Reading a minibinder's interface with a phage tail protein

The target was a phage tail protein, or possibly one domain of it, with this sequence: MTERTLADADPVSELLAWLQQSTGVADALGGPGRVSGIPEAPWPHLVVTHGPGGDLRDLTWATSPEVTLELHGDPGGWPGRAELRRILLLCATAAKKVVEAPHVPGLPVISGIAPSGTLIWSPLVDGQPRWILTLAVTIHP

The starting binder was a 63-residue miniprotein: SNLYYLVTSDEMYAFESIEKMEEFEKRLREKYPEYFPDGDFDDNIPDKKIEKLYKEFIKELEQ

Predicted structure:
């Protein structure tokens, strides 16, 4: 086993694992265990998923894949919009630092993080607070 | 080092503290209020203008 393809380098899995182990993210969210692929309590909760258009690694190999960060607040409406945005910026800070992570043999390497649009306030129909940020990720198998 | 980033549509701007990041954002809002119609939530400012103000802000901090 000597080489991995771009299809083998899943930016969502890699960035999710990175954010899950980040003490800065846990501190910003108010505790551990608040980062996953689905929205769930305790709140605030950071959801890491493929960006709009899904997993495009197989379609356009010259295009950086996108990862979406969704930060959900409590269904009761807390923290407020401005504080929730501040928390997402702290999570984005942690995400950017993945490019400084030590290389781990056998694992994909993220060498770049850039925004793919600004933060978007997008509360759920029931009023649950949510901010969304999509990142373009440069990743190498 | 503990860098903090303000995210725009095209760039992530680094600051040495969250307080400095928030001070810069306040400066953006004050200088370009036409781009903040809903207050604190969106920045639609062209990145050229943000970059110029960012360079000025960082230069002031170095003094």
């Amino acid at each position: 086993m000597t080489e991995r393809t771009l299809a083998d380098a899943d930016p969502v899995s890699e960035l999710l694992a990175w954010l899950q182990q980040s003490t800065g993210v846990a501190d910003a969210l108010g505790g551990p265990g608040r980062v996953s692929g689905i929205p769930e309590a305790p709140w605030p909760h950071l959801v890491v998923t493929h960006g709009p258009g899904g997993d495009l690694r197989d379609l356009t190999w010259a295009t950086s894949p996108e990862v979406t960060l969704e930060l959900h607040g409590d269904p009761g409406g807390w923290p407020g919009r401005a504080e929730l945005r501040r928390i997402l910026l702290l999570c984005a800070t942690a995400a950017k630092k993945v490019v400084e992570a030590p290389h781990v043999p056998g694992l994909p390497v993220i060498s770049g993080i850039a925004p793919s649009g600004t933060l978007i306030w997008s509360p759920l129909v029931d009023g649950q607070p949510r901010w969304i940020l999509t990142l373009a990720v440069t990743i190498h198998p | 080092s503990n860098l903090y980033y303000l995210v725009t549509s095209d760039e992530m701007y680094a600051f040495e503290s969250i307080e400095k990041m928030e001070e810069f954002e306040k400066r953006l809002r004050e200088k370009y209020p036409e781009y903040f119609p809903d207050g604190d939530f969106d920045d639609n400012i062209p990145d050229k203008k943000i970059e110029k103000l960012y360079k000025e802000f960082i230069k002031e901090l170095e003094q």

The site on the target combined a helical face with neighboring strands and a loop. The helical face offered positive charges at R81, R85, R86, K96 and K97, with L89, L90, A92 and T93 among them. Alongside lay a hydrophobic patch that included P115, L119 and L133. The starting binder laid its first strand across this surface and faced the arginines with its first helix.

Every structure and binding outcome here was computed, and none was measured. Each variant was built on, and compared with, the best design up to that point, which I'll call the baseline.

1. My guess from the models is that D10G+M12W+K20D strengthened binding. Binder M12, on the second strand, had rested against target A92, K96 and P115. The larger tryptophan kept those neighbors, reached I113 and L135, and hydrogen-bonded to the I113 backbone. Binder position 20 stayed out of contact, G10 only grazed the target, and S9 lost its backbone bond to target G117. The indole is a plausible explanation, though it wasn't tested alone. All three substitutions entered the baseline.

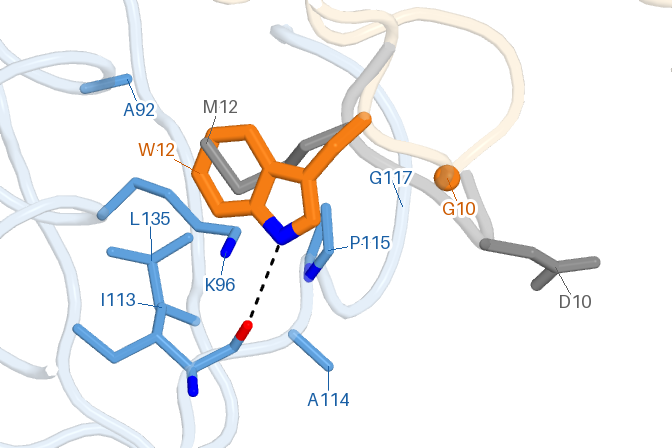
M12W and D10G near target A92, K96, I113, P115, G117 and L135, with old side chains in gray, new ones in orange and target residues in blue. Here and below, any dashes link polar atoms that lie close in one sampled model; a bond that most other predictions lack is treated as absent in the text.

2. So, the F41Y variant versus the baseline: the variant was predicted to bind tighter. In this binder loop, phenylalanine had touched target R81 and W131, and tyrosine added A82 and R85. A ring with a polar tip probably suited a surface that mixed arginines with an aromatic side chain. Binder G10 also gained a backbone hydrogen bond to target G117. Y41 was carried forward.

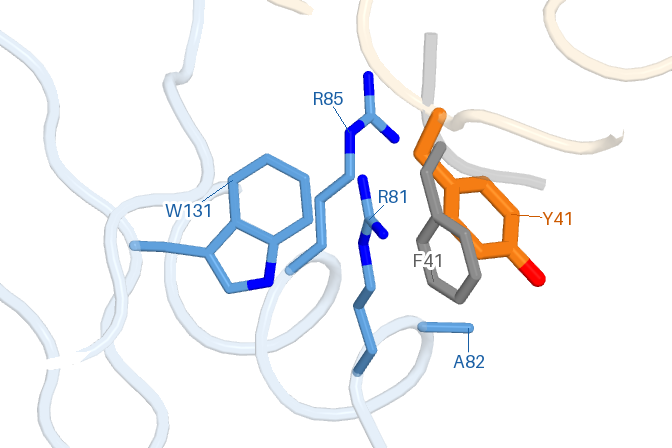
F41Y beside target R81, A82, R85 and W131.

3. The D40S+Y41I substitutions reduced predicted affinity for the target. Isoleucine gave up the tyrosine's packing and only brushed target R85 and T118. Binder S40 touched target W131 but lost the aspartate's salt bridge to R81, which binder D38 picked up. With that charge pair replaced, I suspect the missing ring, although both sites changed together. The baseline stayed.

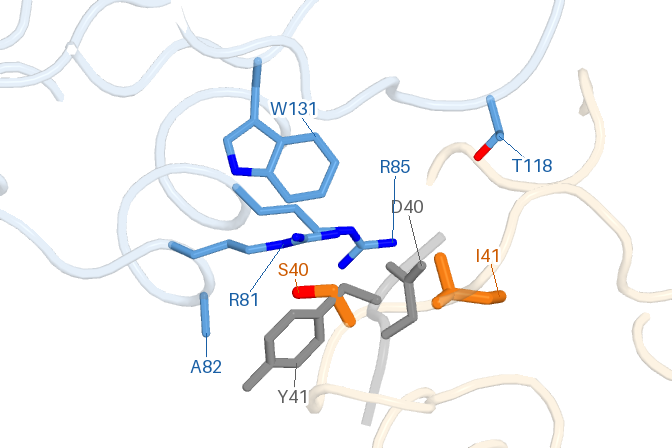
Y41I and D40S with target R81, A82, R85, T118 and W131.

4. Taken alone, the V7I+D42P variant may well have bound less tightly than the baseline, going by the prediction. Binder I7 kept the valine's contacts with target P115, L119 and L133 and added L89. However, binder L6 lost L89, and G10 lost its bond to target G117. Position 42 touched only lightly before and after, so proline may have acted by constraining the binder loop. Neither substitution was kept.

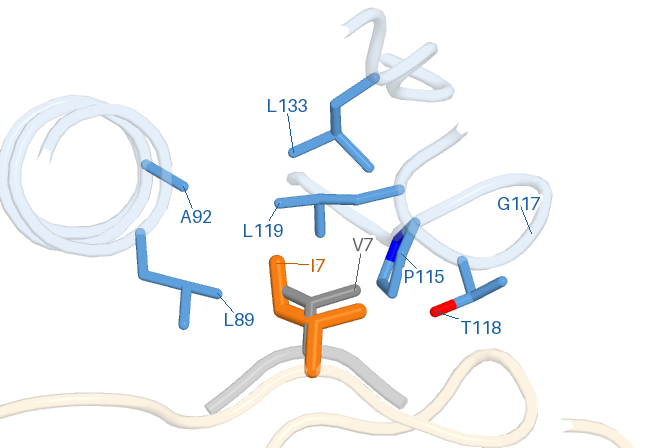
V7I among target L89, P115, L119 and L133.

5. My guess is that Y4I+V7I strengthened binding, as modelled. Binder I4 covered target L90, as tyrosine had, and I7 again added L89. Isoleucine suits both a strand and hydrophobic neighbors. Binder S1 gained a backbone hydrogen bond to target E100, and I18 and D43 met target R86 and T118, while the bond from G10 to G117 disappeared. Since V7I had now gone both ways, its companions probably mattered. This pair joined the baseline.

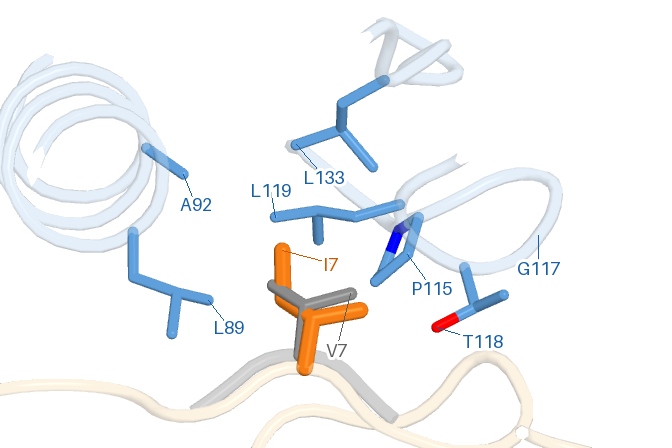
V7I with target L89, A92, P115, L119 and L133.

6. So, I7V+W12M+F36Y versus the baseline: they were predicted to bind about the same. Binder V7 reached the same target residues as isoleucine, and position 36 remained out of contact. M12 lost the tryptophan's hold on target I113 and L135, while binder S1 added a hydrogen bond to target E100. Unless the changes offset each other, neither larger side chain was essential. The baseline kept I7 and W12.

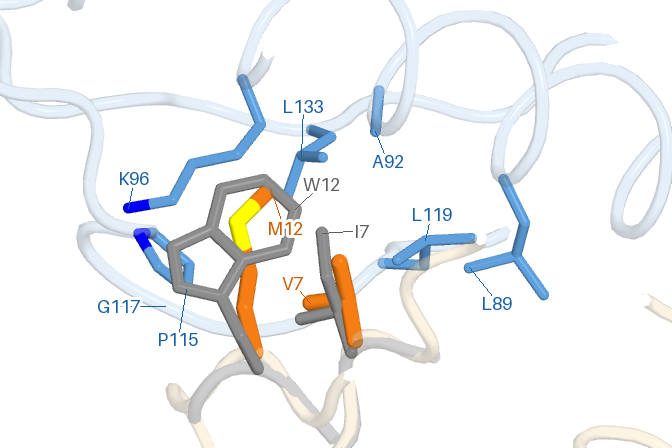
I7V and W12M against target L89, A92, K96, P115, L119 and L133.

7. The L6V substitution sharply reduced predicted affinity. Binder L6 had only skimmed target R85 and L89, but valine turned up against P115 and L133, normally neighbors of binder I7. Binder S1 and L3 also lost their backbone hydrogen bonds to the target. I infer that the strand had shifted, so even a residue with little contact could help set its placement. L6 stayed.

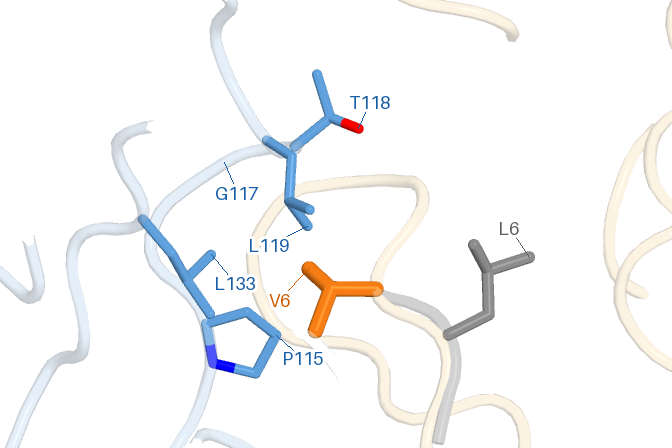
L6V near target P115, L119 and L133, with the old binder laid onto the new pose.

8. Taken alone, S1H+Y5I may well have bound far less tightly than the baseline, according to the model. Binder I5 preserved the tyrosine's packing against target T93 and K96 and its backbone bond to T93. But H1 lost the serine's bonds to target K97 and E100, binder L3 let go of K97, and I18 left target L90. A loosened N-terminus could explain the drop, though either substitution might have caused it. Both were discarded.

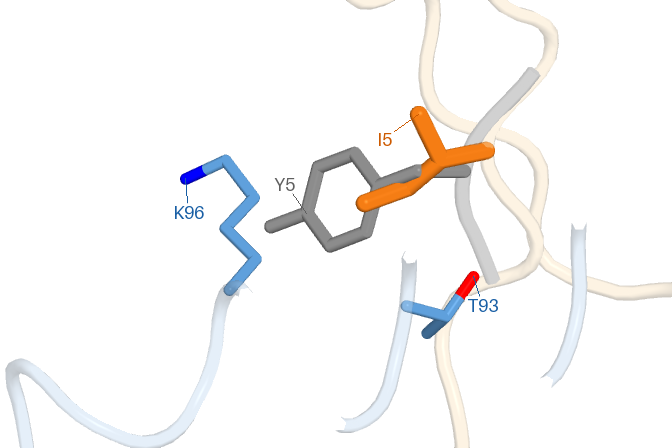
Y5I beside target T93 and K96.

9. My guess is that Y5F+E22D+E25L greatly weakened predicted binding. The model could no longer place the binder reliably, leaving no new contacts to read. In the baseline, binder E22 and E25 formed salt bridges from the first helix to target R86 and R85, respectively. Aspartate shortened one acid and leucine removed the other, while Y5F deleted a hydroxyl near target T93 and K96. None was retained.

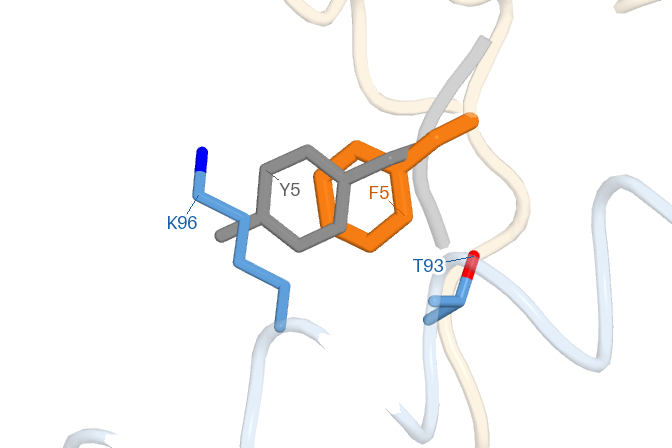
Y5F with target T93 and K96.

10. So, E22V+E25R versus the baseline: the variant was predicted to bind far more weakly, again without a trustworthy pose. This time only the binder's helix glutamates changed. Valine couldn't pair with target R86, and arginine would bring positive charge toward target R85. That implicated the pair without telling us which mattered more. Both glutamates stayed.

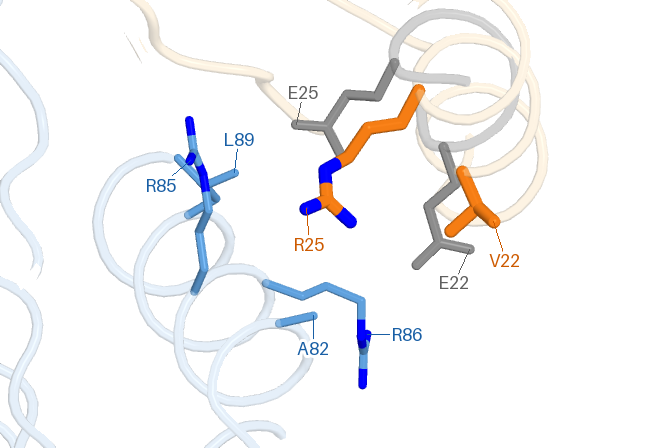
E25R and E22V facing target A82, R85, R86 and L89.

11. The N2V+E22N substitutions greatly reduced predicted affinity and left the binder's placement uncertain. Binder N2 had only brushed target K97, whereas E22 had paired with R86. Asparagine is polar but shorter and uncharged, so the missing salt bridge was my main suspect, even with E25 still present. The baseline was unchanged.

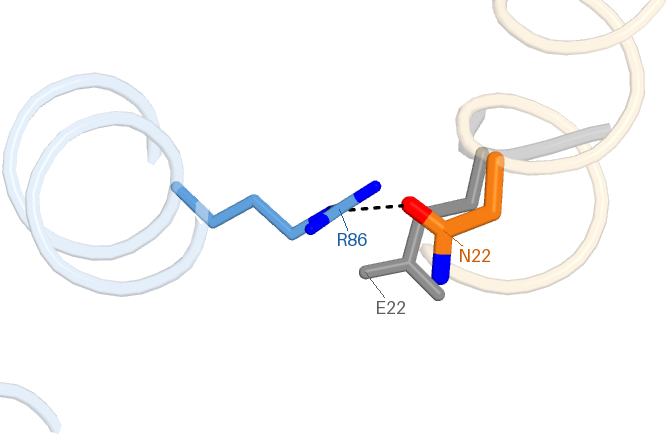
E22N next to target R86.

12. Taken alone, I4L+I7L was expected to bind much less tightly than the baseline. Binder L4 left target L90 for T93 and K96, the usual partners of binder Y5. L7 left the hydrophobic patch and merely grazed target R85 and T118, and the binder's N-terminal backbone bonds vanished. The strand seemed to have slipped out of register, even though leucine and isoleucine differ only in branching. Both isoleucines stayed.

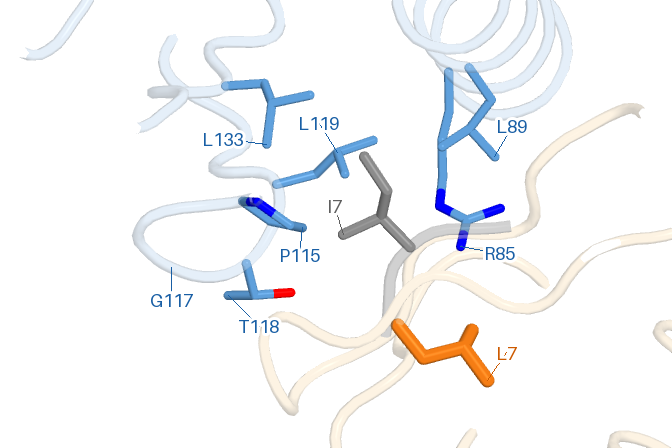
I7L with target R85, L89, P115, T118, L119 and L133.

13. My guess from the prediction is that N2A+I18N weakened binding considerably. Binder A2 grazed target K97 much as asparagine had. On the first helix, I18 had leaned against target R86 and L90, but the polar N18 kept only a faint contact with R86. Binder S1 and L3 lost their backbone bonds too. Losing hydrophobic cover over L90 was a plausible cause, and the variant was set aside.

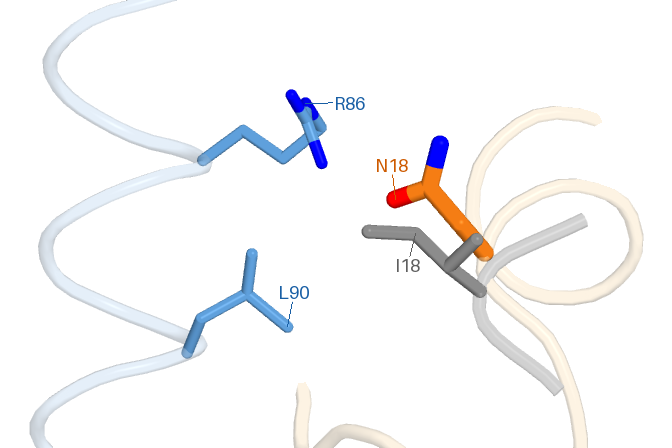
I18N near target R86 and L90.

14. So, T8V+D47S versus the baseline: the variant was predicted to bind tighter. Neither binder position held a lasting contact with the target before or after, so the contacts didn't explain this. Valine might have favored the first strand, or removing a charge from the second helix might have helped, but that is speculation. Both substitutions entered the baseline.

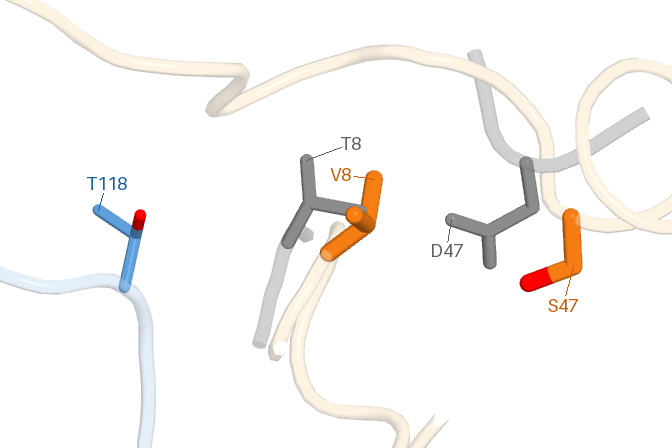
T8V and D47S, with target T118.

15. The S1Q+G10D+D42E substitutions reduced predicted affinity. Binder D10 sat more closely against target P115 and G117 than glycine had, E42 formed a new salt bridge with target R85, and D40 gained W131. Meanwhile Q1 traded the serine's hydrogen bonds with target K97 and E100 for a passing contact with K97. The gains may not have paid for that loss, and the baseline stood.

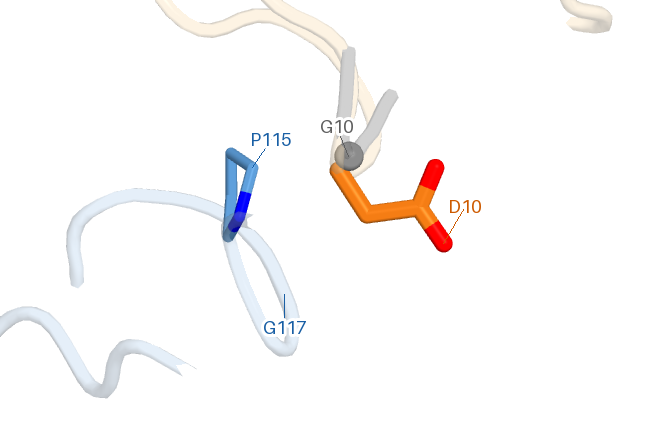
G10D beside target P115 and G117.

16. Taken alone, L6I+E22Q+E25M may well have bound far less tightly, with no reliable pose predicted. Glutamine and methionine roughly preserved the length of the binder's glutamates but offered no charge to target R86 and R85. That fitted a need for acids, although L6I also altered a binder position already shown to be sensitive. None was carried forward.

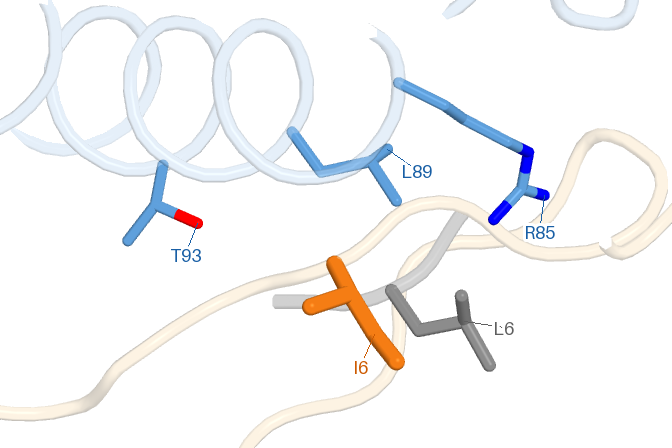
L6I near target R85, L89 and T93.

17. My guess is that I4P greatly weakened binding in the model. Binder I4 had nestled against target L90, whereas proline only skimmed L90 and T93, and binder S1 lost its backbone bond to target E100. Proline lacks a backbone NH and fits poorly within strands, so it probably disturbed the strand's geometry as well as its packing. I4 stayed.

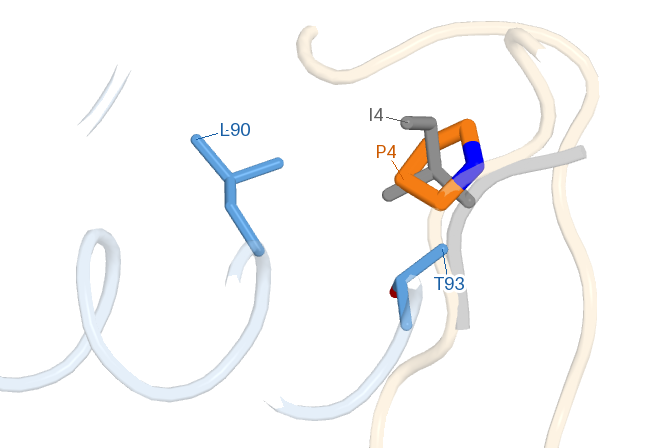
I4P with target L90 and T93.

18. So, Y5R+E22R versus the baseline: the variant was predicted to bind much more weakly, and its pose was unresolved. One arginine replaced the binder ring that had lain against target T93 and K96, and the other replaced the acid paired with target R86. Both plausibly faced like-charge repulsion. Neither was adopted.

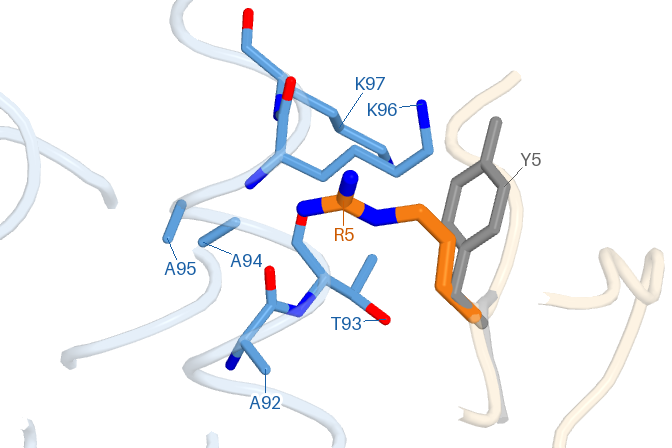
Y5R near target T93, K96 and K97, with the variant laid onto the earlier design's pose.

19. The I7L+D40N substitutions sharply reduced predicted affinity. Binder L7 kept target P115 and L133 but lost L89 and L119. N40 hydrogen-bonded to target R81, which the aspartate had only grazed. Leucine's poorer fit seemed the likelier cause, echoing variant 12, although I7L was never tested alone. The baseline stayed.

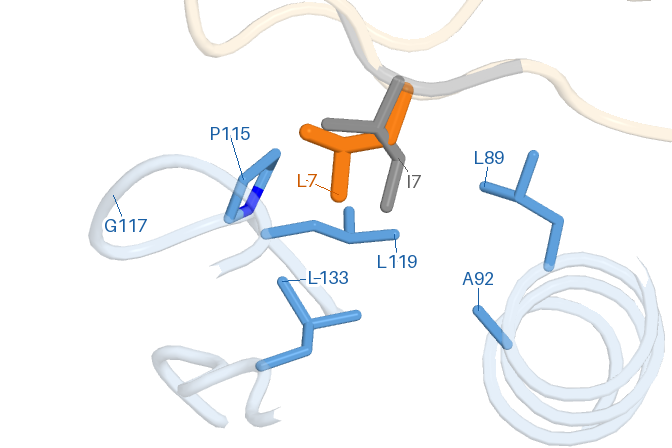
I7L among target L89, P115, L119 and L133.

The best design overall was variant 14, carrying Y4I+V7I+T8V+D10G+M12W+K20D+F41Y+D47S. It was predicted to bind far better than the start, with a confidently modelled interface. Its sequence was: SNLIYLIVSGEWYAFESIEDMEEFEKRLREKYPEYFPDGDYDDNIPSKKIEKLYKEFIKELEQ

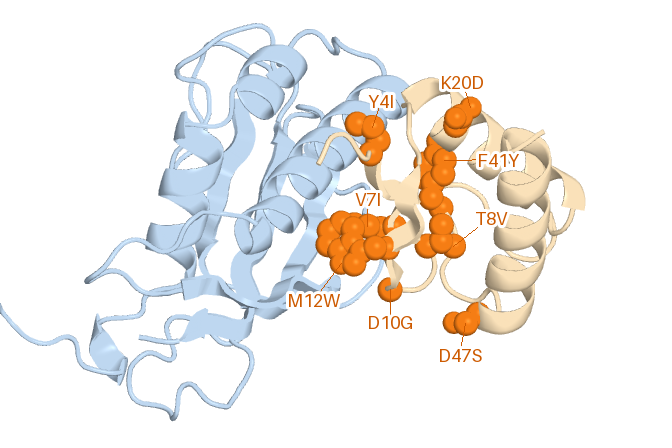
The whole final complex, with the target in pale blue, the binder in pale orange and side chains that differ from the start as orange spheres.

So what did this target want? The predictions favored a binder whose first strand stayed in register, with I4 over target L90, Y5 against T93 and K96, leucine at position 6, and a beta-branched isoleucine or valine at position 7 in the patch formed by target L89, P115, L119 and L133. They also favored keeping binder S1, which together with the L3 backbone tied the N-terminus to target K97 and E100.

On the binder's first helix, they favored hydrophobic I18 and M21 over target L90 and L89, and glutamates at 22 and 25 facing target R86 and R85. Every variant that replaced E22 lost its reliable pose, though each carried other substitutions too. Binder Y41, against target R85 and W131, was the one gain isolated by a single substitution. Binder W12 reached farther across the target than methionine, but appeared optional.

What the predictions suggested avoiding was proline in the first strand, leucine at position 7, valine at position 6, a polar residue at position 18, and neutral or positive replacements for the acids facing the target's arginines.